# A nanobody against a Zetaproteobacteria single-stranded DNA-binding protein

Target, single-stranded DNA-binding protein from unclassified Zetaproteobacteria: MTAGLNQASLSGVLTEVRQRWTPDGSFALIAALSIARPELGAARASNQETQPIPLRAAGKVAEALSRLEGKGVAVRGILRRRYYSRDNTPHWGQVEIWVEECHPIQVQEEEHG

Starting nanobody, numbered sequentially: QVQLQESGGGLVQAGGSLRLSCTYSGQTGSIIAMGWFRQAPGKERETVATINMVFGDTQYADAVKGRFTISRDNAKDTVYLEMNSLKPEDTAVYYCASVSLLRSGGRRTNWGQGTQVTVSS

Folding the sequences together gives this model.
């Protein structure tokens, strides 16, 4: 189905995993997925060949991801921003992927850079 | 590392059909995408078709939509390009490529040696 749905699919290495318990007792995960950074024209990016992409998950997906820090992971989900009130002013949080599906993947062993 | 071997190229008359095969081996569990590319004499290499190796989504160049189909056979570690209604402008060397995920989160593209497809009028 390609008709304008909000969908993101990414593969990378899972990093910066934090686990969070919500007040209702549910499990949430916050993490980043390290993925390749696109090159900008002919110029090479200097030290930043990868970039962290924020992830969020709950439930069974969060539990699966919690065991995958440092591992290759493919994710599929939707783009979201959290909406919250701070100092009586509404705020939008950062763009993140709300992960609906994840699959571990192997990584190719590193060779020289 | 990942190794790729293309086969199935050849000479075919316009309107004909041909199926290319690309067998992959090595660290194949790291492969996140594969595709077919082509390069005609005097032109830059261009994307023909790609397949997401985890989720199965495919994409095609406009010039081949409706005529070419990319597919995979997991049991044979092989990706195919089914080419129908071939035209002389499809004449090119066709390359299989794979994209592997690196431990850093980066990517590596591996290329096959290429297989010639010639479409005569």
């Amino acid at each position: 189905m390609t008709a304008g749905l909000n969908q993101a699919s990414l593969s990378g290495v899972l990093t910066e995993v934090r686990q969070r318990w919500t007040p209702d007792g549910s499990f949430a995960l916050i993490a980043a997925l390290s993925i390749a950074r696109p090159e900008l024209g002919a110029a090479r990016a200097s030290n930043q060949e990868t970039q962290p992409i924020p992830l969020r998950a709950a439930g069974k997906v969060a539990e699966a991801l919690s065991r995958l820090e440092g591992k290759g992971v493919a994710v599929r989900g939707i783009l979201r921003r959290r909406y919250y009130s701070r100092d009586n002013t509404p705020h939008w949080g950062q763009v993140e992927i709300w992960v609906e599906e994840c699959h571990p993947i192997q990584v190719q062993e590193e060779e020289h850079g | 590392q990942v190794q790729l071997q293309e086969s199935g190229g050849g000479l075919v008359q316009a309107g004909g059909s041909l199926r290319l095969s690309c067998t992959y081996s090595g660290q194949t569990g790291s492969i996140i995408a594969m595709g077919w590319f082509r390069q005609a004499p005097g032109k830059e290499r261009e994307t023909v078709a790609t397949i997401n190796m985890v989720f199965g989504d495919t994409q095609y160049a406009d010039a081949v939509k409706g005529r070419f189909t990319i597919s995979r056979d997991n049991a044979k570690d092989t990706v195919y390009l089914e080419m129908n209604s071939l035209k002389p402008e499809d004449t090119a060397v066709y390359y299989c490529a794979s994209v592997s995920l690196l431990r850093s989160g980066g990517r590596r593209t591996n290329w096959g040696q290429g297989t010639q497809v010639t479409v005569s009028s």

All structures and binding effects described here are computed, not measured.

## CDR3 and its neighboring loops

In the binder, G56 and T58 have no steady target contact, while G105 forms a backbone hydrogen bond with target A36. What do the replacements G56N, T58I and G105K do?

Result: A predicted gain, making this variant the template, the best design so far and the base for further replacements. K105 forms a salt bridge with target E49 and a backbone hydrogen bond to E110, while N56 and I58 make no steady contact. Lysine plausibly suits this acidic patch, though its effect is not isolated.

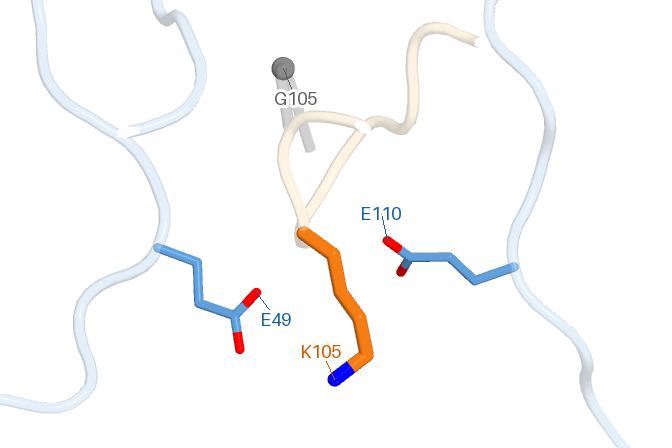
G105K near target E49 and E110, with the old residue gray, the new orange and the target blue. Dashes in these pictures mark polar contacts in a single prediction; a bond that most other predictions lack is treated as absent in the text.

Binder F55 rests on target A74, V75, R76, E101 and H103; S100 grazes Q108, and R107 lies against A36. How do F55L, S100G and R107M fare?

Result: The predicted loss is large, and the template stays. No reliable pose emerges. Leucine may cover too little of the ring's patch, and glycine may loosen CDR3.

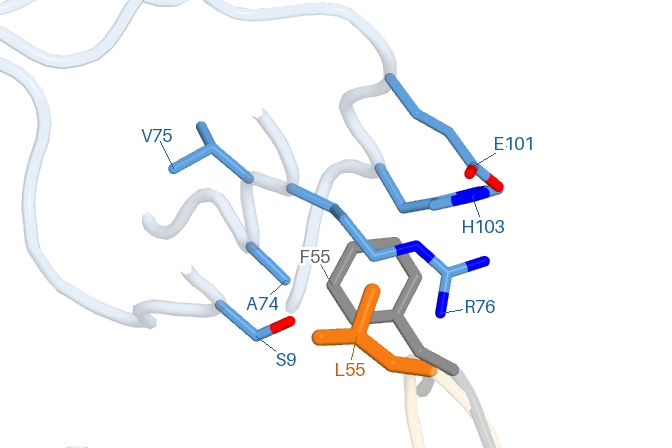
F55L beside target A74, R76 and H103.

Binder R103 hydrogen-bonds to the backbone of target G70, and K105 engages E49 and E110. What follows from R103Y and K105H?

Result: This is a far poorer predicted binder and is dropped. Its placement is uncertain, but removing two positive charges near target glutamates is a plausible cause.

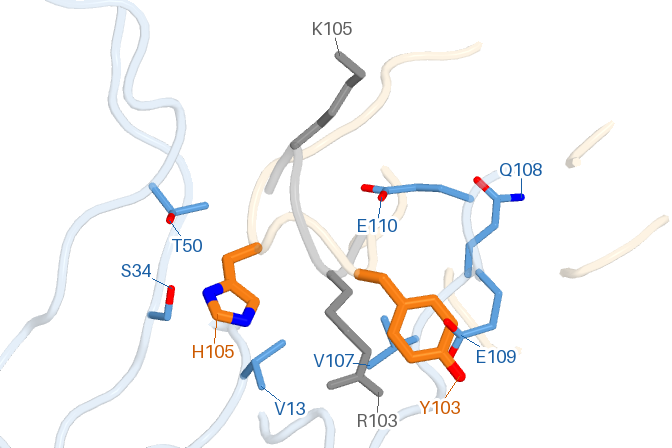
R103Y and K105H near target V107, E109 and E110.

Binder L101 sits against target G12, I105 and V107 and pairs backbones with Q108; G106 brushes A36 and T50. What happens with L101H and G106I?

Result: A large predicted loss leaves the template unchanged. There is no dependable pose to inspect. Polar histidine may suit the hydrophobic patch badly, and isoleucine may crowd the loop.

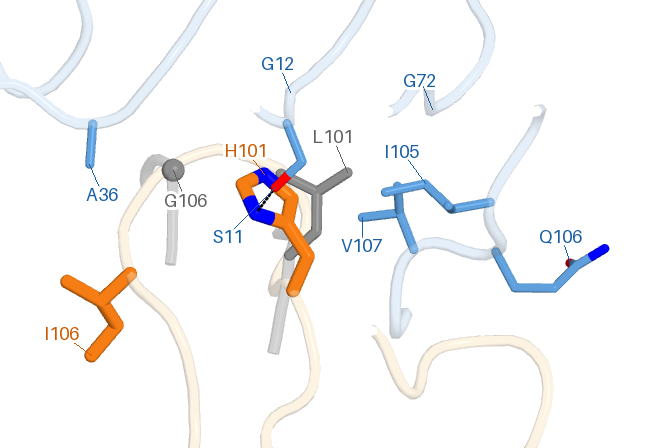
L101H and G106I among target G12, A36, I105 and V107.

In the binder's CDR1, G29 pairs backbones with target Q106. What if G29S accompanies K105G, which removes the lysine bridging to target E49?

Result: The variant is a poorer predicted binder and is set aside. S29 touches Q106 without the backbone bond, and G105 again bonds to target A36. Serine may disfavor a backbone shape that glycine allows.

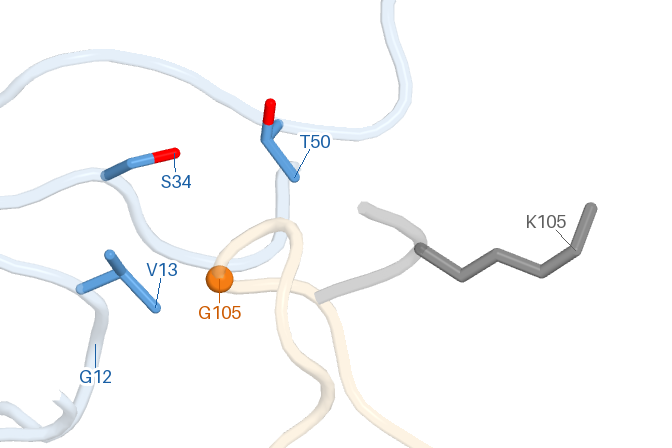
K105G near target G12, V13, S34 and T50.

Binder A33 and I58 lack steady target contacts. What do A33T and I58T do alongside K105G, again removing the partner of target E49?

Result: Predicted binding is about unchanged, and the template stays. Neither threonine makes steady contact, while G105 and S104 regain backbone bonds to target A36 and S34. These may offset the missing salt bridge, which suggests that G29S contributes to the previous variant's loss.

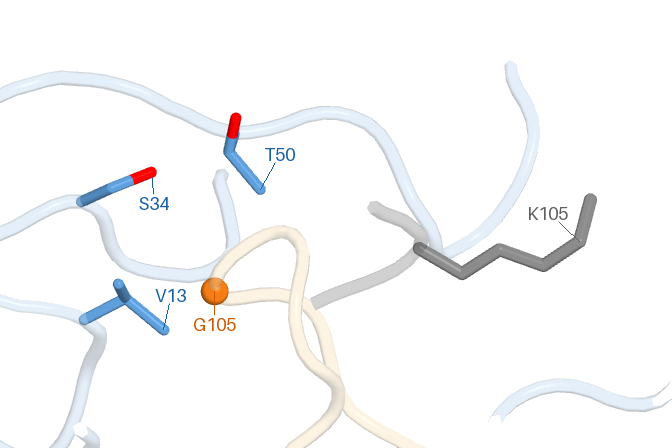
K105G beside target V13, S34 and T50.

## The target's strands and the segment around Q108

Binder S30 touches target Q108, while L101 lies on G12, I105 and V107. How do S30A and L101M compare with the template?

Result: They bring a large predicted loss and are discarded. A30 touches target Q106 through Q108, and M101 adds S11 and G72, but binder K105 loses its salt bridge. The broader contacts do not explain the result; leucine's branched shape may fit better than flexible methionine.

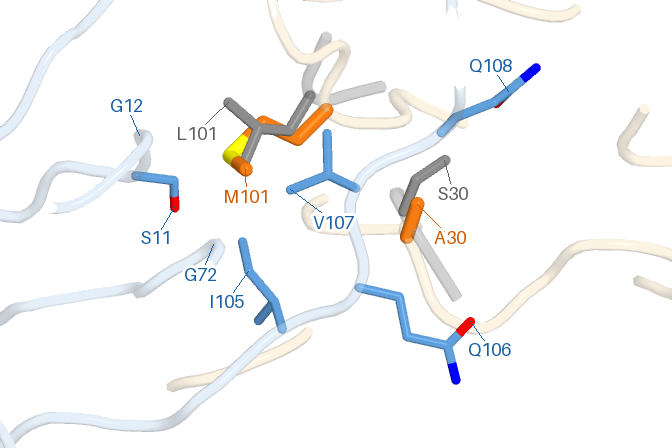
S30A and L101M against target G12 and I105 through Q108.

In the binder's CDR2, F55 covers the patch around target A74, and D57 forms a salt bridge with R76. What is the effect of F55M and D57Q?

Result: A poorer predicted binder, so neither is kept. M55 holds the patch except for target E101, and Q57 hydrogen-bonds to S9 in place of the bridge. Binder G29 also loses its backbone bond. The ring, the charge or both probably matter.

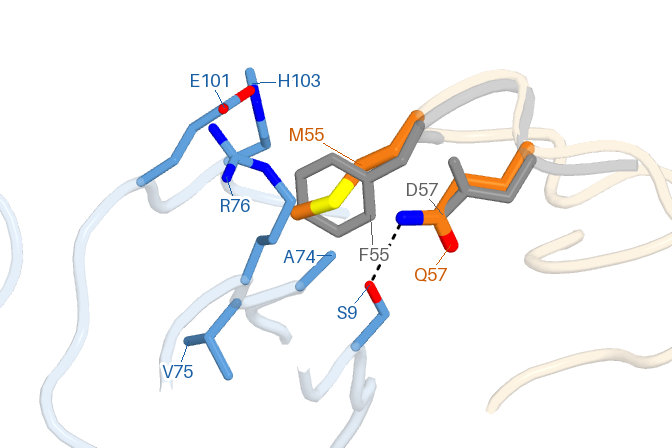
F55M and D57Q near target S9, R76 and E101.

Binder L101 covers the patch at target I105 and V107, and L102 leans on Q108. What comes of L101G with L102Y?

Result: The template stands, as the predicted loss is large. The variant cannot be placed reliably. Stripping away the L101 side chain likely removes a hydrophobic anchor, though tyrosine may contribute.

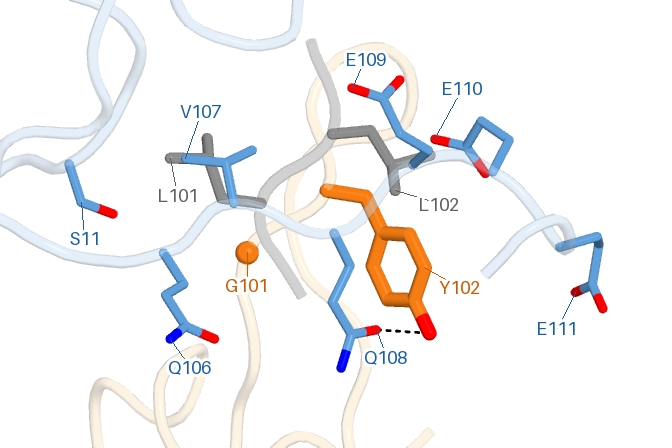
L101G and L102Y beside target S11 and Q106 through E111.

Binder S30 contacts target Q108, and R107 contacts A36. Where do S30D and R107N lead?

Result: To a predicted loss, and neither carries forward. D30 hydrogen-bonds to target Q108 and touches Q106 and V107, but N107 only skims A36, and binder G29 loses its backbone bond. A more negative binder may also suit this glutamate-rich site less well.

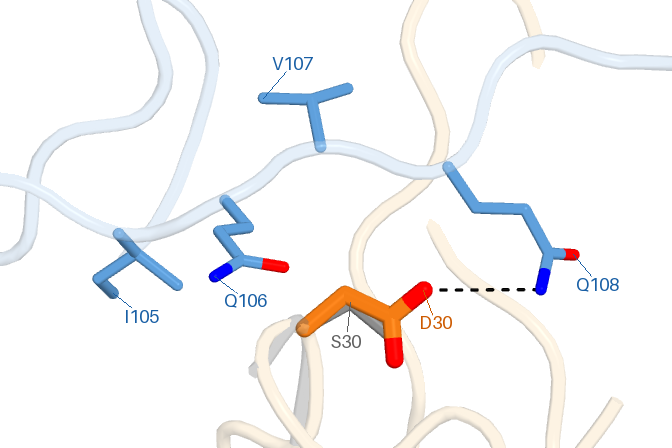
S30D alongside target I105 through Q108.

Binder G29 bonds to the backbone of target Q106, while G106 lightly meets A36 and T50. What happens when G29N and G106R add side chains?

Result: A far poorer predicted binder emerges and is dropped. With no trustworthy pose, the reason is tentative: either position may need glycine's small size or backbone freedom.

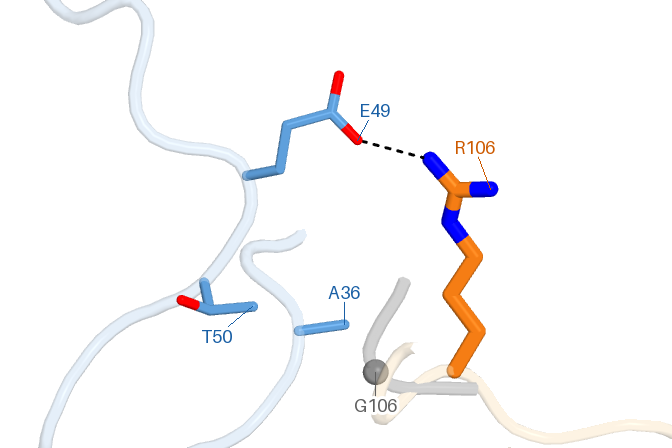
G106R near target A36, E49 and T50.

Binder V54 rests on target A74 and H103, and R107 on A36. How do the aromatic replacements V54Y and R107F fare?

Result: They give a large predicted loss and are not kept. Y54 adds target I105 and F107 adds S11, while binder K105 loses its salt bridge to E49. The bulky rings may shift the loops unfavorably.

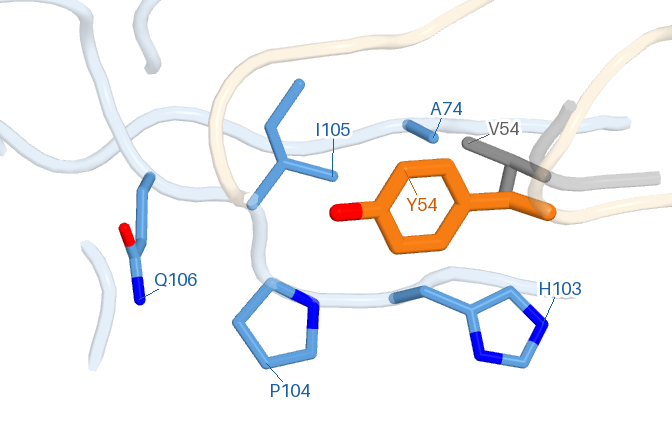
V54Y against target A74, H103 and I105.

## The rim of the interface

Neither A33 in the binder's CDR1 nor M53 in CDR2 steadily touches the target. What do A33T and M53R do?

Result: This better predicted binder becomes the template. T33 makes no steady contact, and R53 just reaches target I105. Binder S30 adds contact with Q106, while S104 and K105 shed some contact with E110 and E49. These shifts explain little; added positive charge may complement the acidic site.

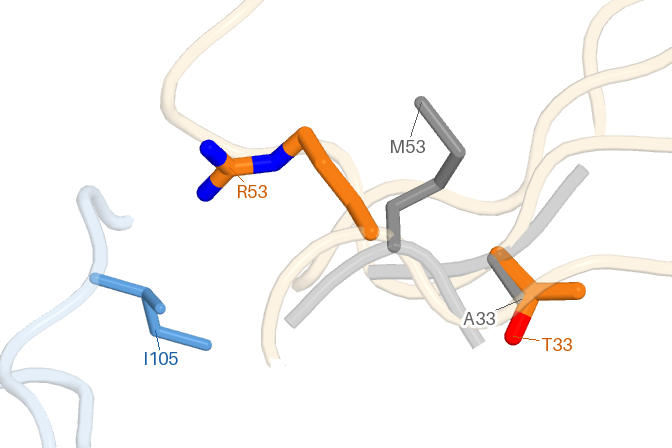
A33T and M53R with target I105.

Binder S100 now hydrogen-bonds to target Q108, and R107 still lies on A36. What follows from S100V and R107K?

Result: A predicted gain, and both join the template. V100 packs against target Q108, K107 keeps the A36 contact, and K105 settles back against E49. Branched valine may steady the loop while lysine preserves the charge, but their contributions cannot be separated.

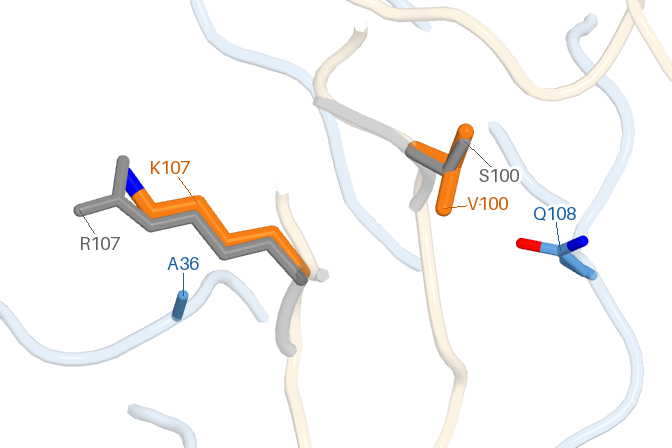
S100V and R107K beside target Q108 and A36.

Binder L102 lies against target Q108 and E110, and G106 grazes A36 and T50. How does a variant with L102D and G106S compare?

Result: It is a far poorer predicted binder, so the template holds. S106 touches target I35 and bonds to the A36 backbone, but D102 makes only glancing contacts, and binder S104 and K105 lose their backbone bonds to E110. Repulsion between aspartate and E110 could be responsible.

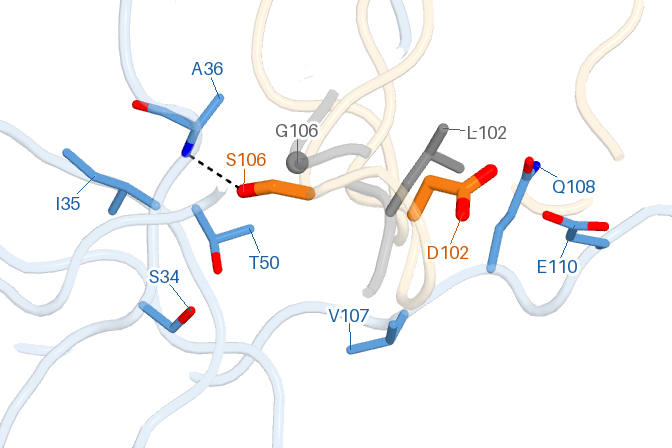
L102D and G106S among target I35, A36, Q108 and E110.

Binder S30 touches target Q106 and Q108, while R53 brushes I105. What is the effect of S30G and R53F?

Result: The pair gives a predicted loss and is left out. G30 scarcely reaches Q106, F53 has no steady contact, and binder G29 loses its backbone bond. A looser CDR1 or the lost positive charge may account for it.

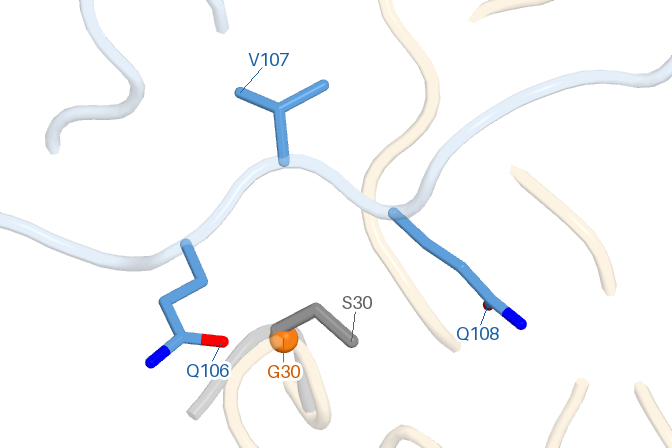
S30G near target Q106, V107 and Q108.

## The whole interface

The best design carries A33T, M53R, G56N, T58I, S100V, G105K and R107K. It is a far better predicted binder than the start, with a confidently modelled interface.

Its sequence: QVQLQESGGGLVQAGGSLRLSCTYSGQTGSIITMGWFRQAPGKERETVATINRVFNDIQYADAVKGRFTISRDNAKDTVYLEMNSLKPEDTAVYYCASVVLLRSKGKRTNWGQGTQVTVSS

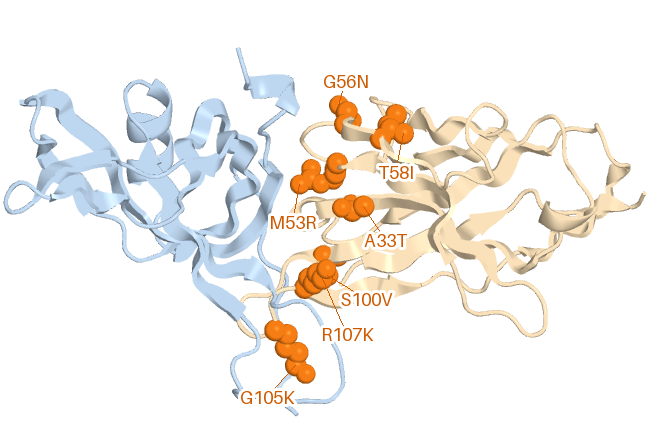
The final complex, with the target pale blue, the binder pale orange and changed side chains as orange spheres.

The predictions favor a binder anchored by L101, on target G12, I105 and V107, and by compact V54 and aromatic F55 around target A74 and H103, with acidic D57 facing R76. Binder G29 and L101 pair backbones with target Q106 and Q108, while nonpolar V100 and L102 pack against Q108. Positive side chains at binder positions 53, 103, 105 and 107 appear to suit this acidic site, although K105 seems replaceable in one combination and its salt bridge is absent from the final model.

Because the replacements come in groups, the cautions are inferences. The predictions disfavor replacing binder L101, adding side chains at G29 or G106, placing bulky rings at 54 and 107, and introducing negative charge at 30 or 102. Extra contacts alone do not ensure a predicted gain.